Biochemist: Which surface does the antibody Fv cover on this ACT domain-containing protein from Gudongella?

The target is MTKTLHAMVKNGPESLMRITGLMKRRGCEVKSLRLELDEDSSMSTLVITLGANDDEMDNIIMQMRRFQDVFQLIEKYN

The starting Fv is VH: EVQLVESGGGLVQPGGSLRLSCAASGFTLSDYDIHWVRQAPGKGLEWVGALAVNDNTLYNSNLKSRFTISRDTSKNTVYLQMNSLRAEDTAVYYCARGLSELSFNIIAYWGQGTLVTVSS VL: DIQMTQSPSSLSASVGDRVTITCRASESIEFYFSWYQQKPGKAPKLLIYNDKKLASGVPSRFSGSGSGTDFTLTISSLQPEDFATYYCKQVSPTSITFGQGTKVEIK

Predicted starting complex, target first:
């Protein structure tokens, strides 16, 4: 299945490393990824589109939601 | 089986403080996002804030400086600390749980609410 | 924040009527959208989530539709237990916002 996820993240580059490391370890397909830093804060906007089977997708979302630097992880409709 | 019970409401003077409690049973509190939603008498629903599974808190931007959400996992309880209370904070305050461990966004299980009255 | 405006603010209807409630957002909703039902003196009840999925135990006479800025809740044949206030809700990365409510009354 394919899902597009949106999150606010702290320490954008470090958070990106953690998230993409998770994707690599799980064998998840990263179809697109955008990280945009907010010049006025330490927060970044992450938009990532993933391909995985249903069970793996749920596990990935649950793990991402537990990262301390990941805020407001929600699925975006396309 | 899923239950949320709010307590700690009552009459408080303007400028005062109050801490509401939300006791959870039938589920492990730390596995779900917990929301606070309020409703002024005769008015609509207003989201107050949430405590996410990673312990991050999110607040309605109009309220965040005066309200703080926290939890005590040993008591399976979430708190809403309200400071510098104003008359417009008079409302029934609900705590609520998300539908599933995966969804922050779907508020599904609600407590009965506790009334906070801010009046001289 | 995204403003949610419901129409009408109230309506009167008879049992068996088809009732349509709309919710308009100040900007396109690209994330979660849901509908809630609230009866007097009770906590709200989740009715529809992800814009059209029925919550557990919700009768099939309820349906949700719409996208972008315009969303609709339809009750195909109003029943006595459906007289209540209905709220839309949106979730975005920056806010959770309810509409102001639509009260459905017995005519």
């Amino acid at each position: 299945m394919t899902k597009t996820l949106h999150a606010m993240v702290k320490n954008g580059p470090e958070s990106l490393m953690r998230i993409t490391g998770l994707m690599k370890r799980r064998g998840c397909e990263v179809k697109s990824l955008r990280l945009e830093l907010d010049e006025d804060s330490s927060m970044s906007t992450l938009v990532i589109t993933l391909g995985a089977n249903d069970d793996e997708m749920d596990n990935i979302i649950m793990q991402m939601r537990r990262f301390q630097d990941v805020f407001q992880l929600i699925e975006k409709y396309n | 089986e899923v239950q949320l019970v709010e307590s700690g409401g009552g009459l408080v003077q303007p400028g005062g403080s109050l801490r509401l409690s939300c006791a959870a049973s039938g589920f492990t509190l730390s596995d779900y996002d917990i929301h606070w939603v309020r409703q002024a008498p005769g008015k609509g629903l207003e989201w107050v804030g949430a405590l996410a599974v990673n312990d991050n808190t999110l607040y309605n931007s109009n309220l965040k400086s005066r309200f703080t959400i926290s939890r005590d996992t040993s008591k399976n309880t979430v708190y809403l600390q309200m400071n510098s209370l104003r008359a417009e904070d008079t409302a029934v305050y609900y705590c609520a749980r998300g539908l599933s461990e995966l969804s922050f966004n779907i508020i599904a299980y609600w407590g009965q609410g506790t009334l906070v009255t801010v009046s001289s | 924040d995204i403003q949610m405006t419901q129409s009408p603010s109230s309506l009167s209807a008879s049992v068996g009527d088809r009732v349509t409630i709309t919710c308009r957002a100040s900007e396109s909703i690209e994330f979660y959208f849901s509908w809630y039902q609230q009866k007097p003196g009770k906590a709200p009840k989740l009715l529809i989530y992800n814009d059209k999925k029925l919550a557990s135990g919700v009768p099939s006479r309820f349906s949700g539709s719409g996208s972008g800025t315009d969303f609709t809740l339809t009750i195909s044949s109003l029943q006595p237990e459906d007289f209540a206030t209905y709220y839309c809700k949106q979730v975005s990365p920056t806010s959770i916002t309810f509409g102001q409510g639509t009260k459905v009354e017995i005519k």

Structural biologist: It covers a helix running through target D58 to R66, the following loop, and strands bearing H6 and F71 to E75. Numbering is sequential along each chain. All structures and binding outcomes here are computed, not measured.

Biochemist: Heavy-chain E101 in CDR-H3 packs against target M62, and its backbone hydrogen-bonds to R65. How would you rate E to P at position 101?

Structural biologist: Null for predicted affinity, most likely. Proline loses M62 but keeps the backbone bond, suggesting the glutamate side chain adds little.

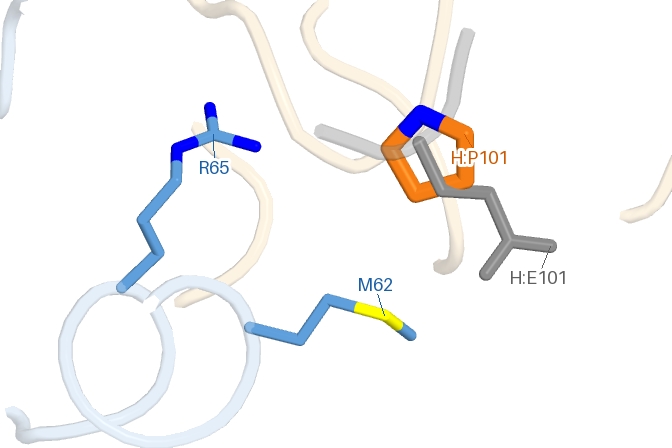
Heavy-chain E to P at position 101 near M62 and R65, with the old side chain gray, the new orange and target residues blue. Each close-up shows one of several predicted models, with close polar atoms joined by dashes; only those that persist from model to model count as bonds in the text.

Biochemist: Heavy-chain S30 in CDR-H1 grazes target R66. Is S to W at position 30 neutral?

Structural biologist: Yes, predicted neutral. A bond to R66 appears, but through the backbone, so the ring probably goes unused.

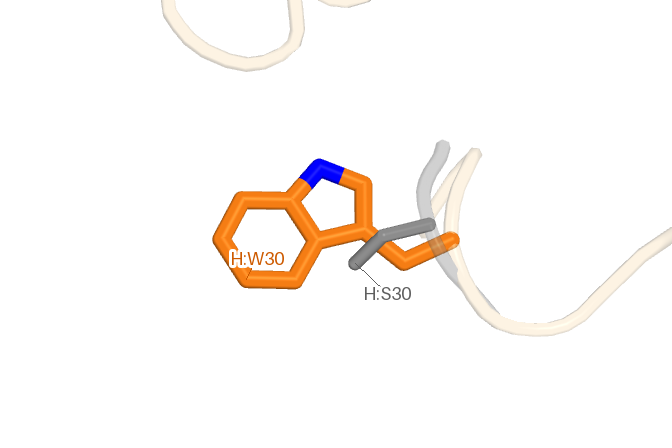
Heavy-chain S to W at position 30, with no target residue close enough to draw.

Biochemist: Heavy-chain L58 in CDR-H2 rests on target Q72. How does L to Y at position 58 compare with the parent sequence?

Structural biologist: Roughly level in predicted binding. Tyrosine rests on Q72 too, and either side chain seems adequate.

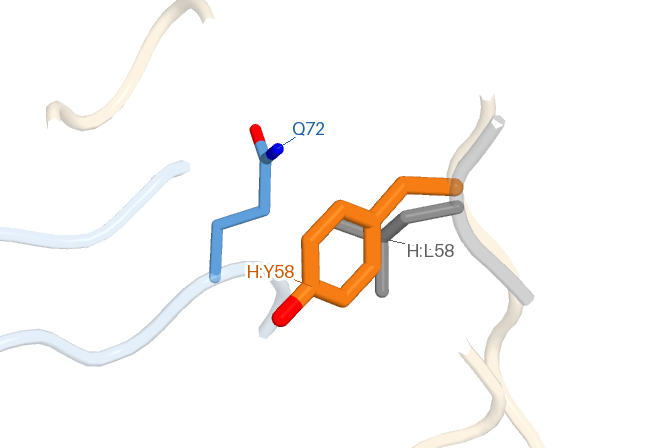
Heavy-chain L to Y at position 58, beside target Q72.

Biochemist: Light-chain T94 in CDR-L3 brushes target Q72. Your rating for T to S at position 94?

Structural biologist: Most likely null, by prediction. Serine makes no lasting contact, but there was little to lose.

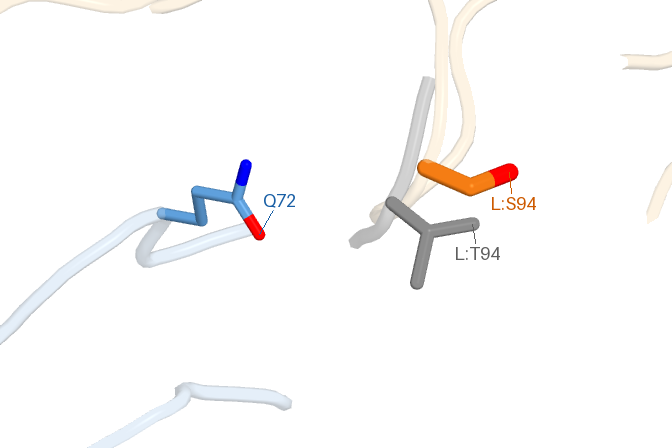
Light-chain T to S at position 94, near target Q72.

Biochemist: Heavy-chain A52 in CDR-H2 has no consistent target contact. Is A to L at position 52 neutral?

Structural biologist: No, it's predicted to be beneficial, and this mutant becomes the parent sequence. Leucine lightly touches target F71 and Q72, while heavy-chain V53 gains packing on target R66 and heavy-chain F104 on Q72. Light-chain Y32 also bonds to target E75, as it does in some neutral mutants. The larger side chain may fill spare room and settle its neighbours.

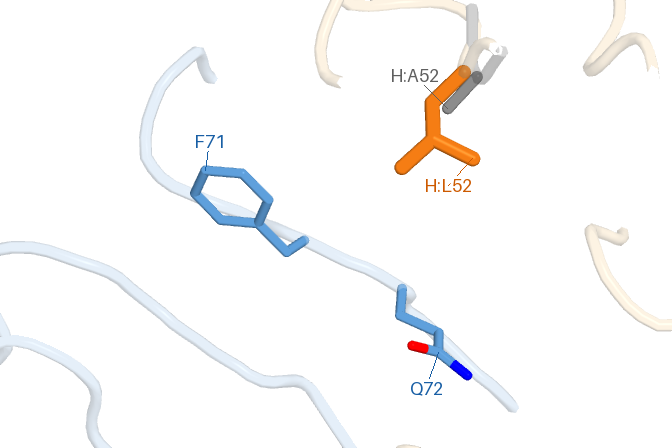
Heavy-chain A to L at position 52, near target F71 and Q72.

Biochemist: Light-chain F31 in CDR-L1 lies against target H6, I74 and K76, with a backbone bond to Y77. How does F to K at position 31 stack up?

Structural biologist: Behind the parent sequence in predicted binding. Lysine holds no contact, and light-chain E30 loses its salt bridge to target K76 and its backbone bond to Y77. A positive charge near K76 may unsettle this edge.

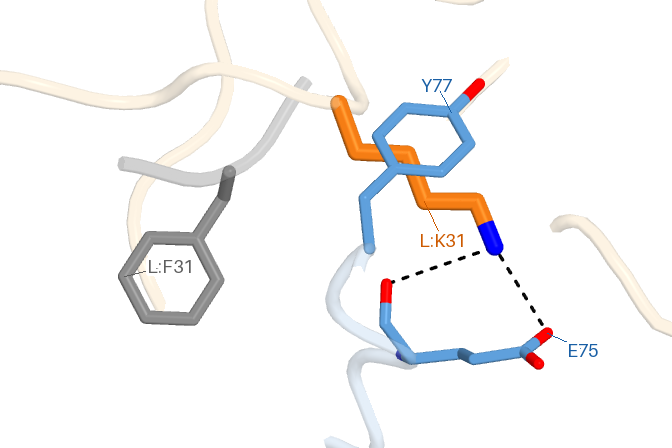
Light-chain F to K at position 31 near target E75 and Y77, with the old binder laid onto the new pose.

Biochemist: Heavy-chain L102 in CDR-H3 packs against helix residues D58, I61 and M62 of the target. How do you rate L to W at position 102?

Structural biologist: Strongly negative for predicted affinity. Tryptophan touches the same residues, but heavy-chain V53 loses target R66. The bulky ring may push the antibody off its seat.

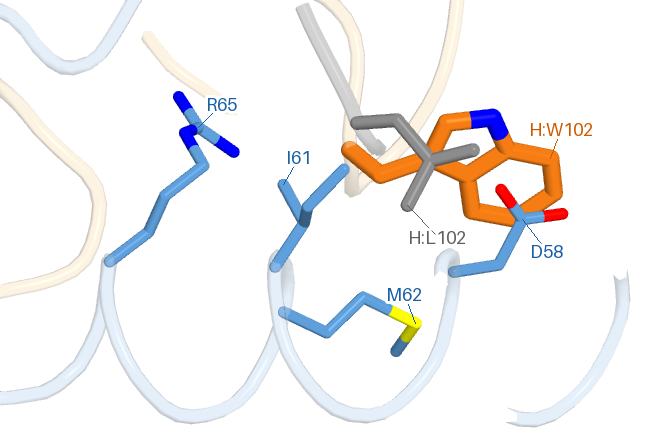
Heavy-chain L to W at position 102, with target D58, I61, M62 and R65.

Biochemist: Back to light-chain F31, on target H6, I74 and K76. Is F to L at position 31 neutral?

Structural biologist: Yes, in the prediction. Leucine also loses those contacts, yet light-chain E30 keeps its salt bridge. Lysine's cost therefore probably reflects its charge more than the missing ring.

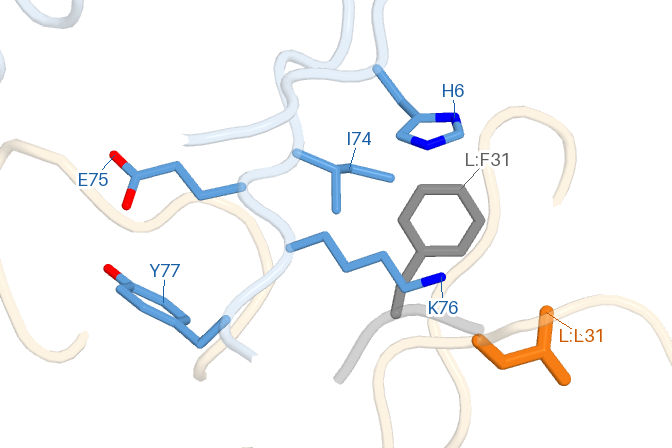
Light-chain F to L at position 31, with target H6, I74, E75, K76 and Y77.

Biochemist: How does heavy-chain L to V at position 102, against the target helix, compare?

Structural biologist: Roughly level, as modelled. Valine keeps only target D58, while heavy-chain F104 picks up target I61, perhaps compensating.

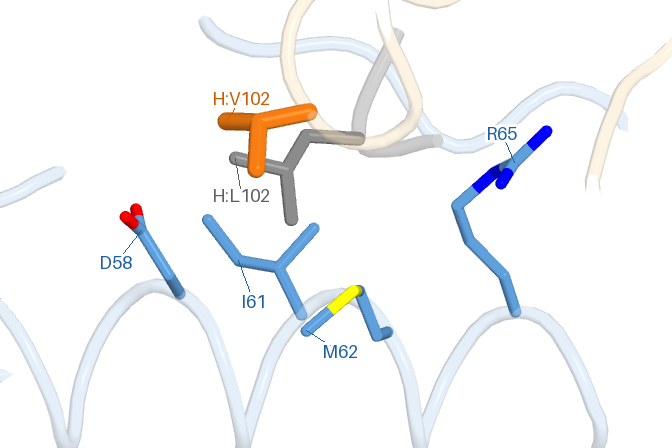
Heavy-chain L to V at position 102, with target D58, I61, M62 and R65.

Biochemist: Light-chain Y32 in CDR-L1 hydrogen-bonds to target E75 and packs on E75 and Y77. Rate Y to A at position 32.

Structural biologist: Most likely null for predicted affinity. Alanine only skims Y77, so the tyrosine's contacts seem dispensable.

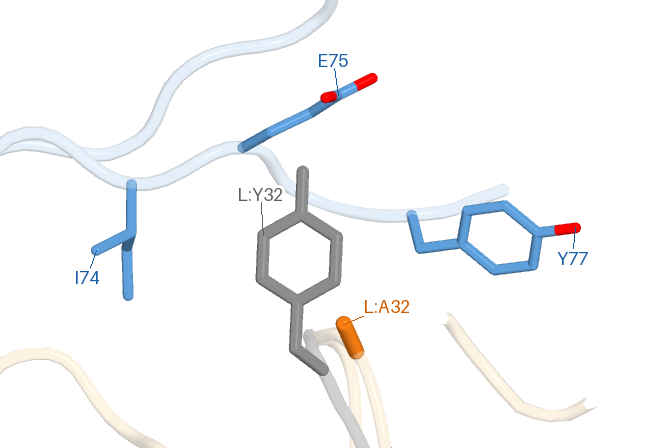
Light-chain Y to A at position 32, with target I74, E75 and Y77.

Biochemist: Heavy-chain N54 in CDR-H2 hydrogen-bonds to the target backbone at R65, F67 and V70, packs on R66, and bonds to Q68 through its own backbone. Is N to K at position 54 neutral?

Structural biologist: No, it's predicted to be severely detrimental. No reliable binding pose emerges. A long, charged lysine probably cannot reproduce the compact amide's bonds within this loop.

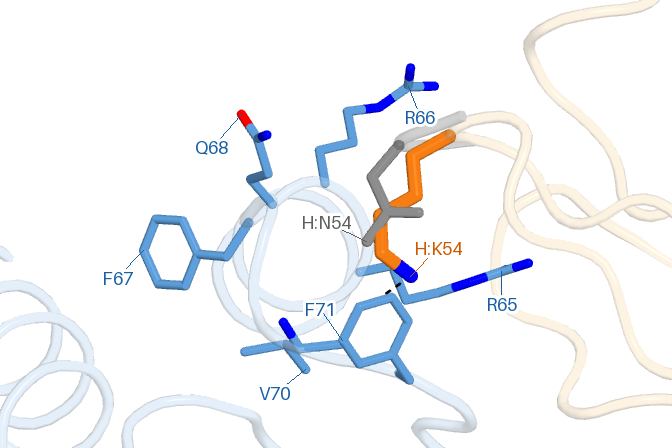
Heavy-chain N to K at position 54, with target R65, R66, F67, Q68, V70 and F71.

Biochemist: And heavy-chain N to D at position 54, in that same backbone network?

Structural biologist: Far behind the parent sequence in predicted binding, again without a trustworthy pose. Aspartate matches asparagine's size but cannot donate hydrogen bonds, which the target's backbone carbonyls probably require.

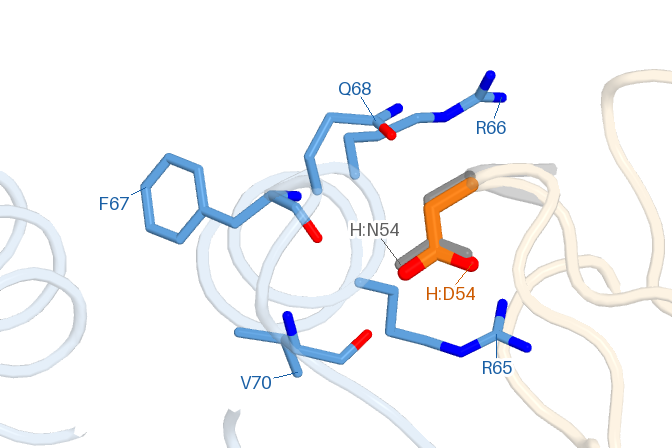
Heavy-chain N to D at position 54, laid onto the earlier pose beside target R65, R66, F67, Q68 and V70.

Biochemist: What rating does heavy-chain L to Y at position 102 get, facing target D58, I61 and M62?

Structural biologist: Negative, the prediction says, though less so than tryptophan. Tyrosine keeps those contacts, but backbone bonds from heavy-chain S30 to target R66 and light-chain E30 to target Y77 disappear. Aromatic rings seem too large here.

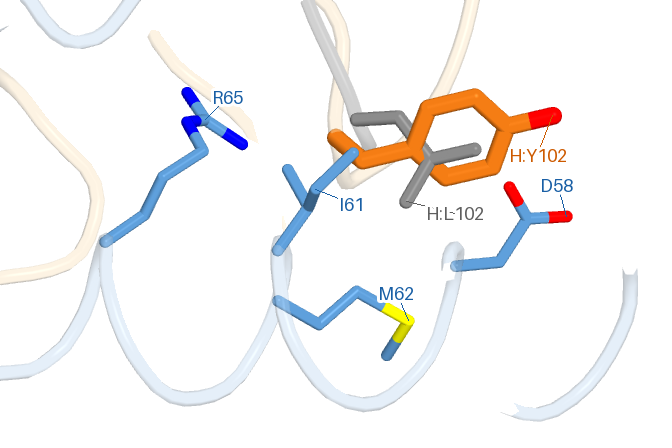
Heavy-chain L to Y at position 102, with target D58, I61, M62 and R65.

Biochemist: Heavy-chain V53 in CDR-H2 leans on target R65 and R66. Is V to D at position 53 neutral?

Structural biologist: No, it's predicted to be very detrimental, and the pose becomes uncertain. Despite the arginines, this spot may need nonpolar packing, and heavy-chain D31 and D33 already pair with their charges.

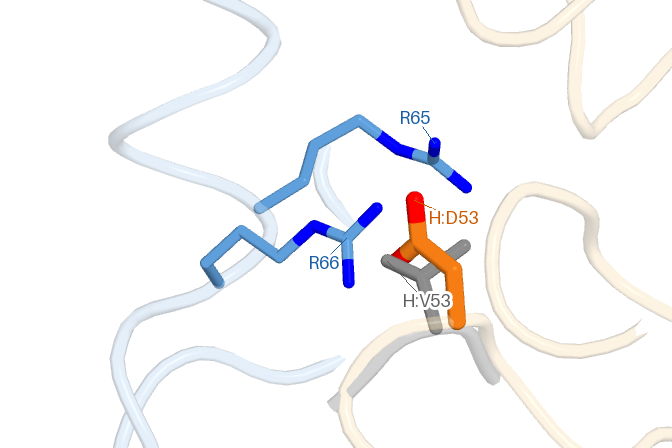
Heavy-chain V to D at position 53, laid onto the earlier pose beside target R65 and R66.

Biochemist: How does heavy-chain L to T at position 102, on the target helix, stack up?

Structural biologist: Ahead in predicted binding, so it becomes the parent sequence. Threonine retains target D58, I61 and M62, though some light-chain contacts lapse. Since similarly sized valine is neutral, the hydroxyl may suit the surroundings of D58, but no new hydrogen bond confirms that.

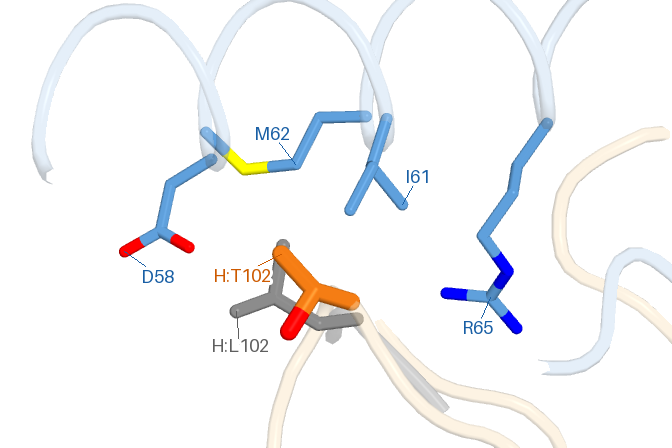
Heavy-chain L to T at position 102, with target D58, I61, M62 and R65.

Biochemist: Heavy-chain N56 in CDR-H2 hydrogen-bonds to the backbone of target Q68 and packs on F71. Rate N to T at position 56.

Structural biologist: Strongly negative for predicted affinity. Threonine keeps F71 but loses the bond, and heavy-chain N54 loses its bond to target R65. The two amides probably grip this loop together.

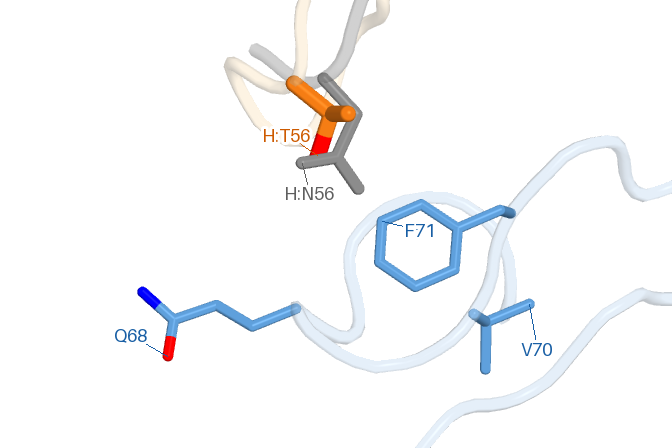
Heavy-chain N to T at position 56, with target Q68, V70 and F71.

Biochemist: Light-chain Y32 now packs against target E75 and Y77. Is Y to I at position 32 neutral?

Structural biologist: Yes, predicted neutral. Isoleucine moves to target I74, and heavy-chain gains and losses seem to cancel. As with alanine, the position looks tolerant.

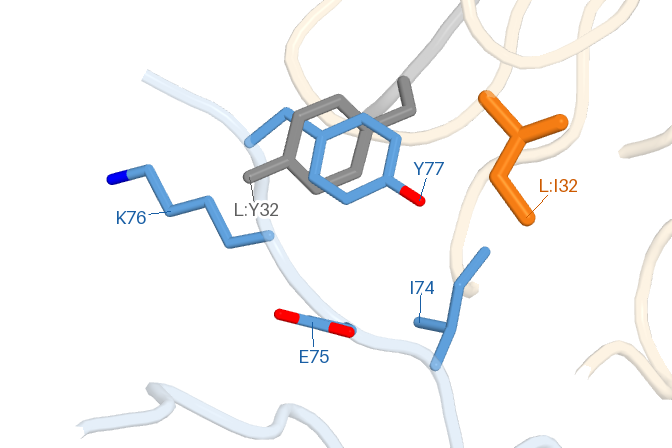
Light-chain Y to I at position 32, with target I74, E75, K76 and Y77.

Biochemist: Light-chain S92 in CDR-L3 just reaches target Q72 and I74. How does S to T at position 92 compare?

Structural biologist: Ahead in predicted binding, and it is carried forward. Threonine only grazes I74, while light-chain Y32 gains a bond to target E75 and packing on K76, and two bonds elsewhere lapse. The added methyl may steady the loop, but the contacts don't clearly explain the gain.

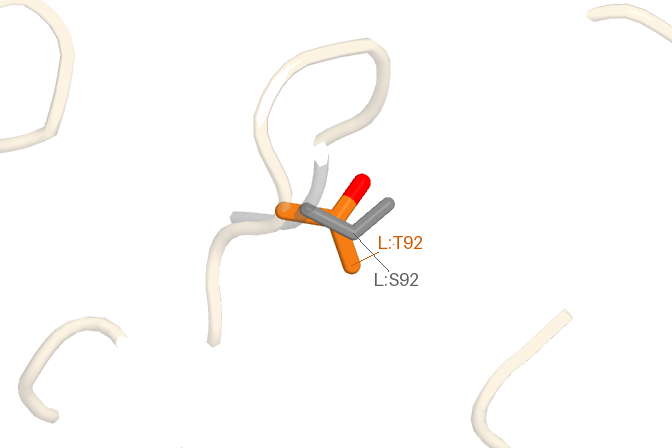
Light-chain S to T at position 92, with no target residue close enough to draw.

Biochemist: Which design is best overall?

Structural biologist: The one combining heavy-chain A to L at position 52 and L to T at position 102 with light-chain S to T at position 92. Its predicted binding is far better than the start's, with a confidently modelled interface.

Its sequence is VH: EVQLVESGGGLVQPGGSLRLSCAASGFTLSDYDIHWVRQAPGKGLEWVGALLVNDNTLYNSNLKSRFTISRDTSKNTVYLQMNSLRAEDTAVYYCARGLSETSFNIIAYWGQGTLVTVSS VL: DIQMTQSPSSLSASVGDRVTITCRASESIEFYFSWYQQKPGKAPKLLIYNDKKLASGVPSRFSGSGSGTDFTLTISSLQPEDFATYYCKQVTPTSITFGQGTKVEIK

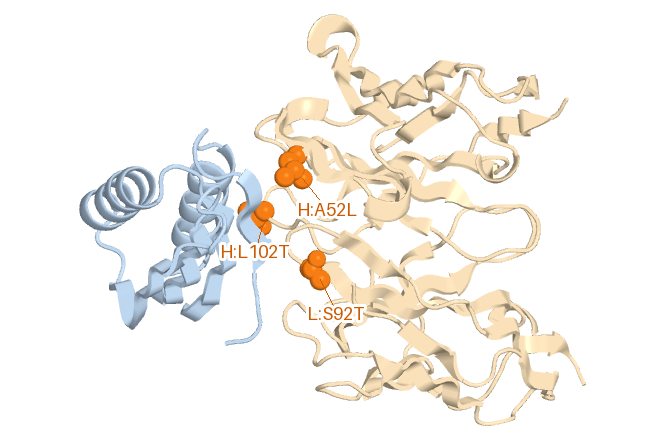
The final complex, with the target pale blue, the binder pale orange and side chains that differ from the start as orange spheres.

Biochemist: So what does this target want from a binder?

Structural biologist: The predictions favor a closely fitted CDR-H2. Heavy-chain N54 and N56 offer amides to the target backbone, at V70 and F71 in the final model, with nonpolar V53 against target R65 and L52 against Q72. Heavy-chain D31 and D33 pair with target R66 and R65, though neither is varied here. The helix at target D58, I61 and M62 favors a small side chain at heavy-chain 102, with threonine the best of those tried.

Heavy-chain F104 and light-chain F31 and P93 cover target I74, and light-chain E30 pairs with target K76. Threonine is favored at light-chain 92, while light-chain 32 is forgiving. The predictions argue against charge at heavy-chain 53 or 54, threonine at heavy-chain 56, aromatic bulk at heavy-chain 102, and lysine at light-chain 31.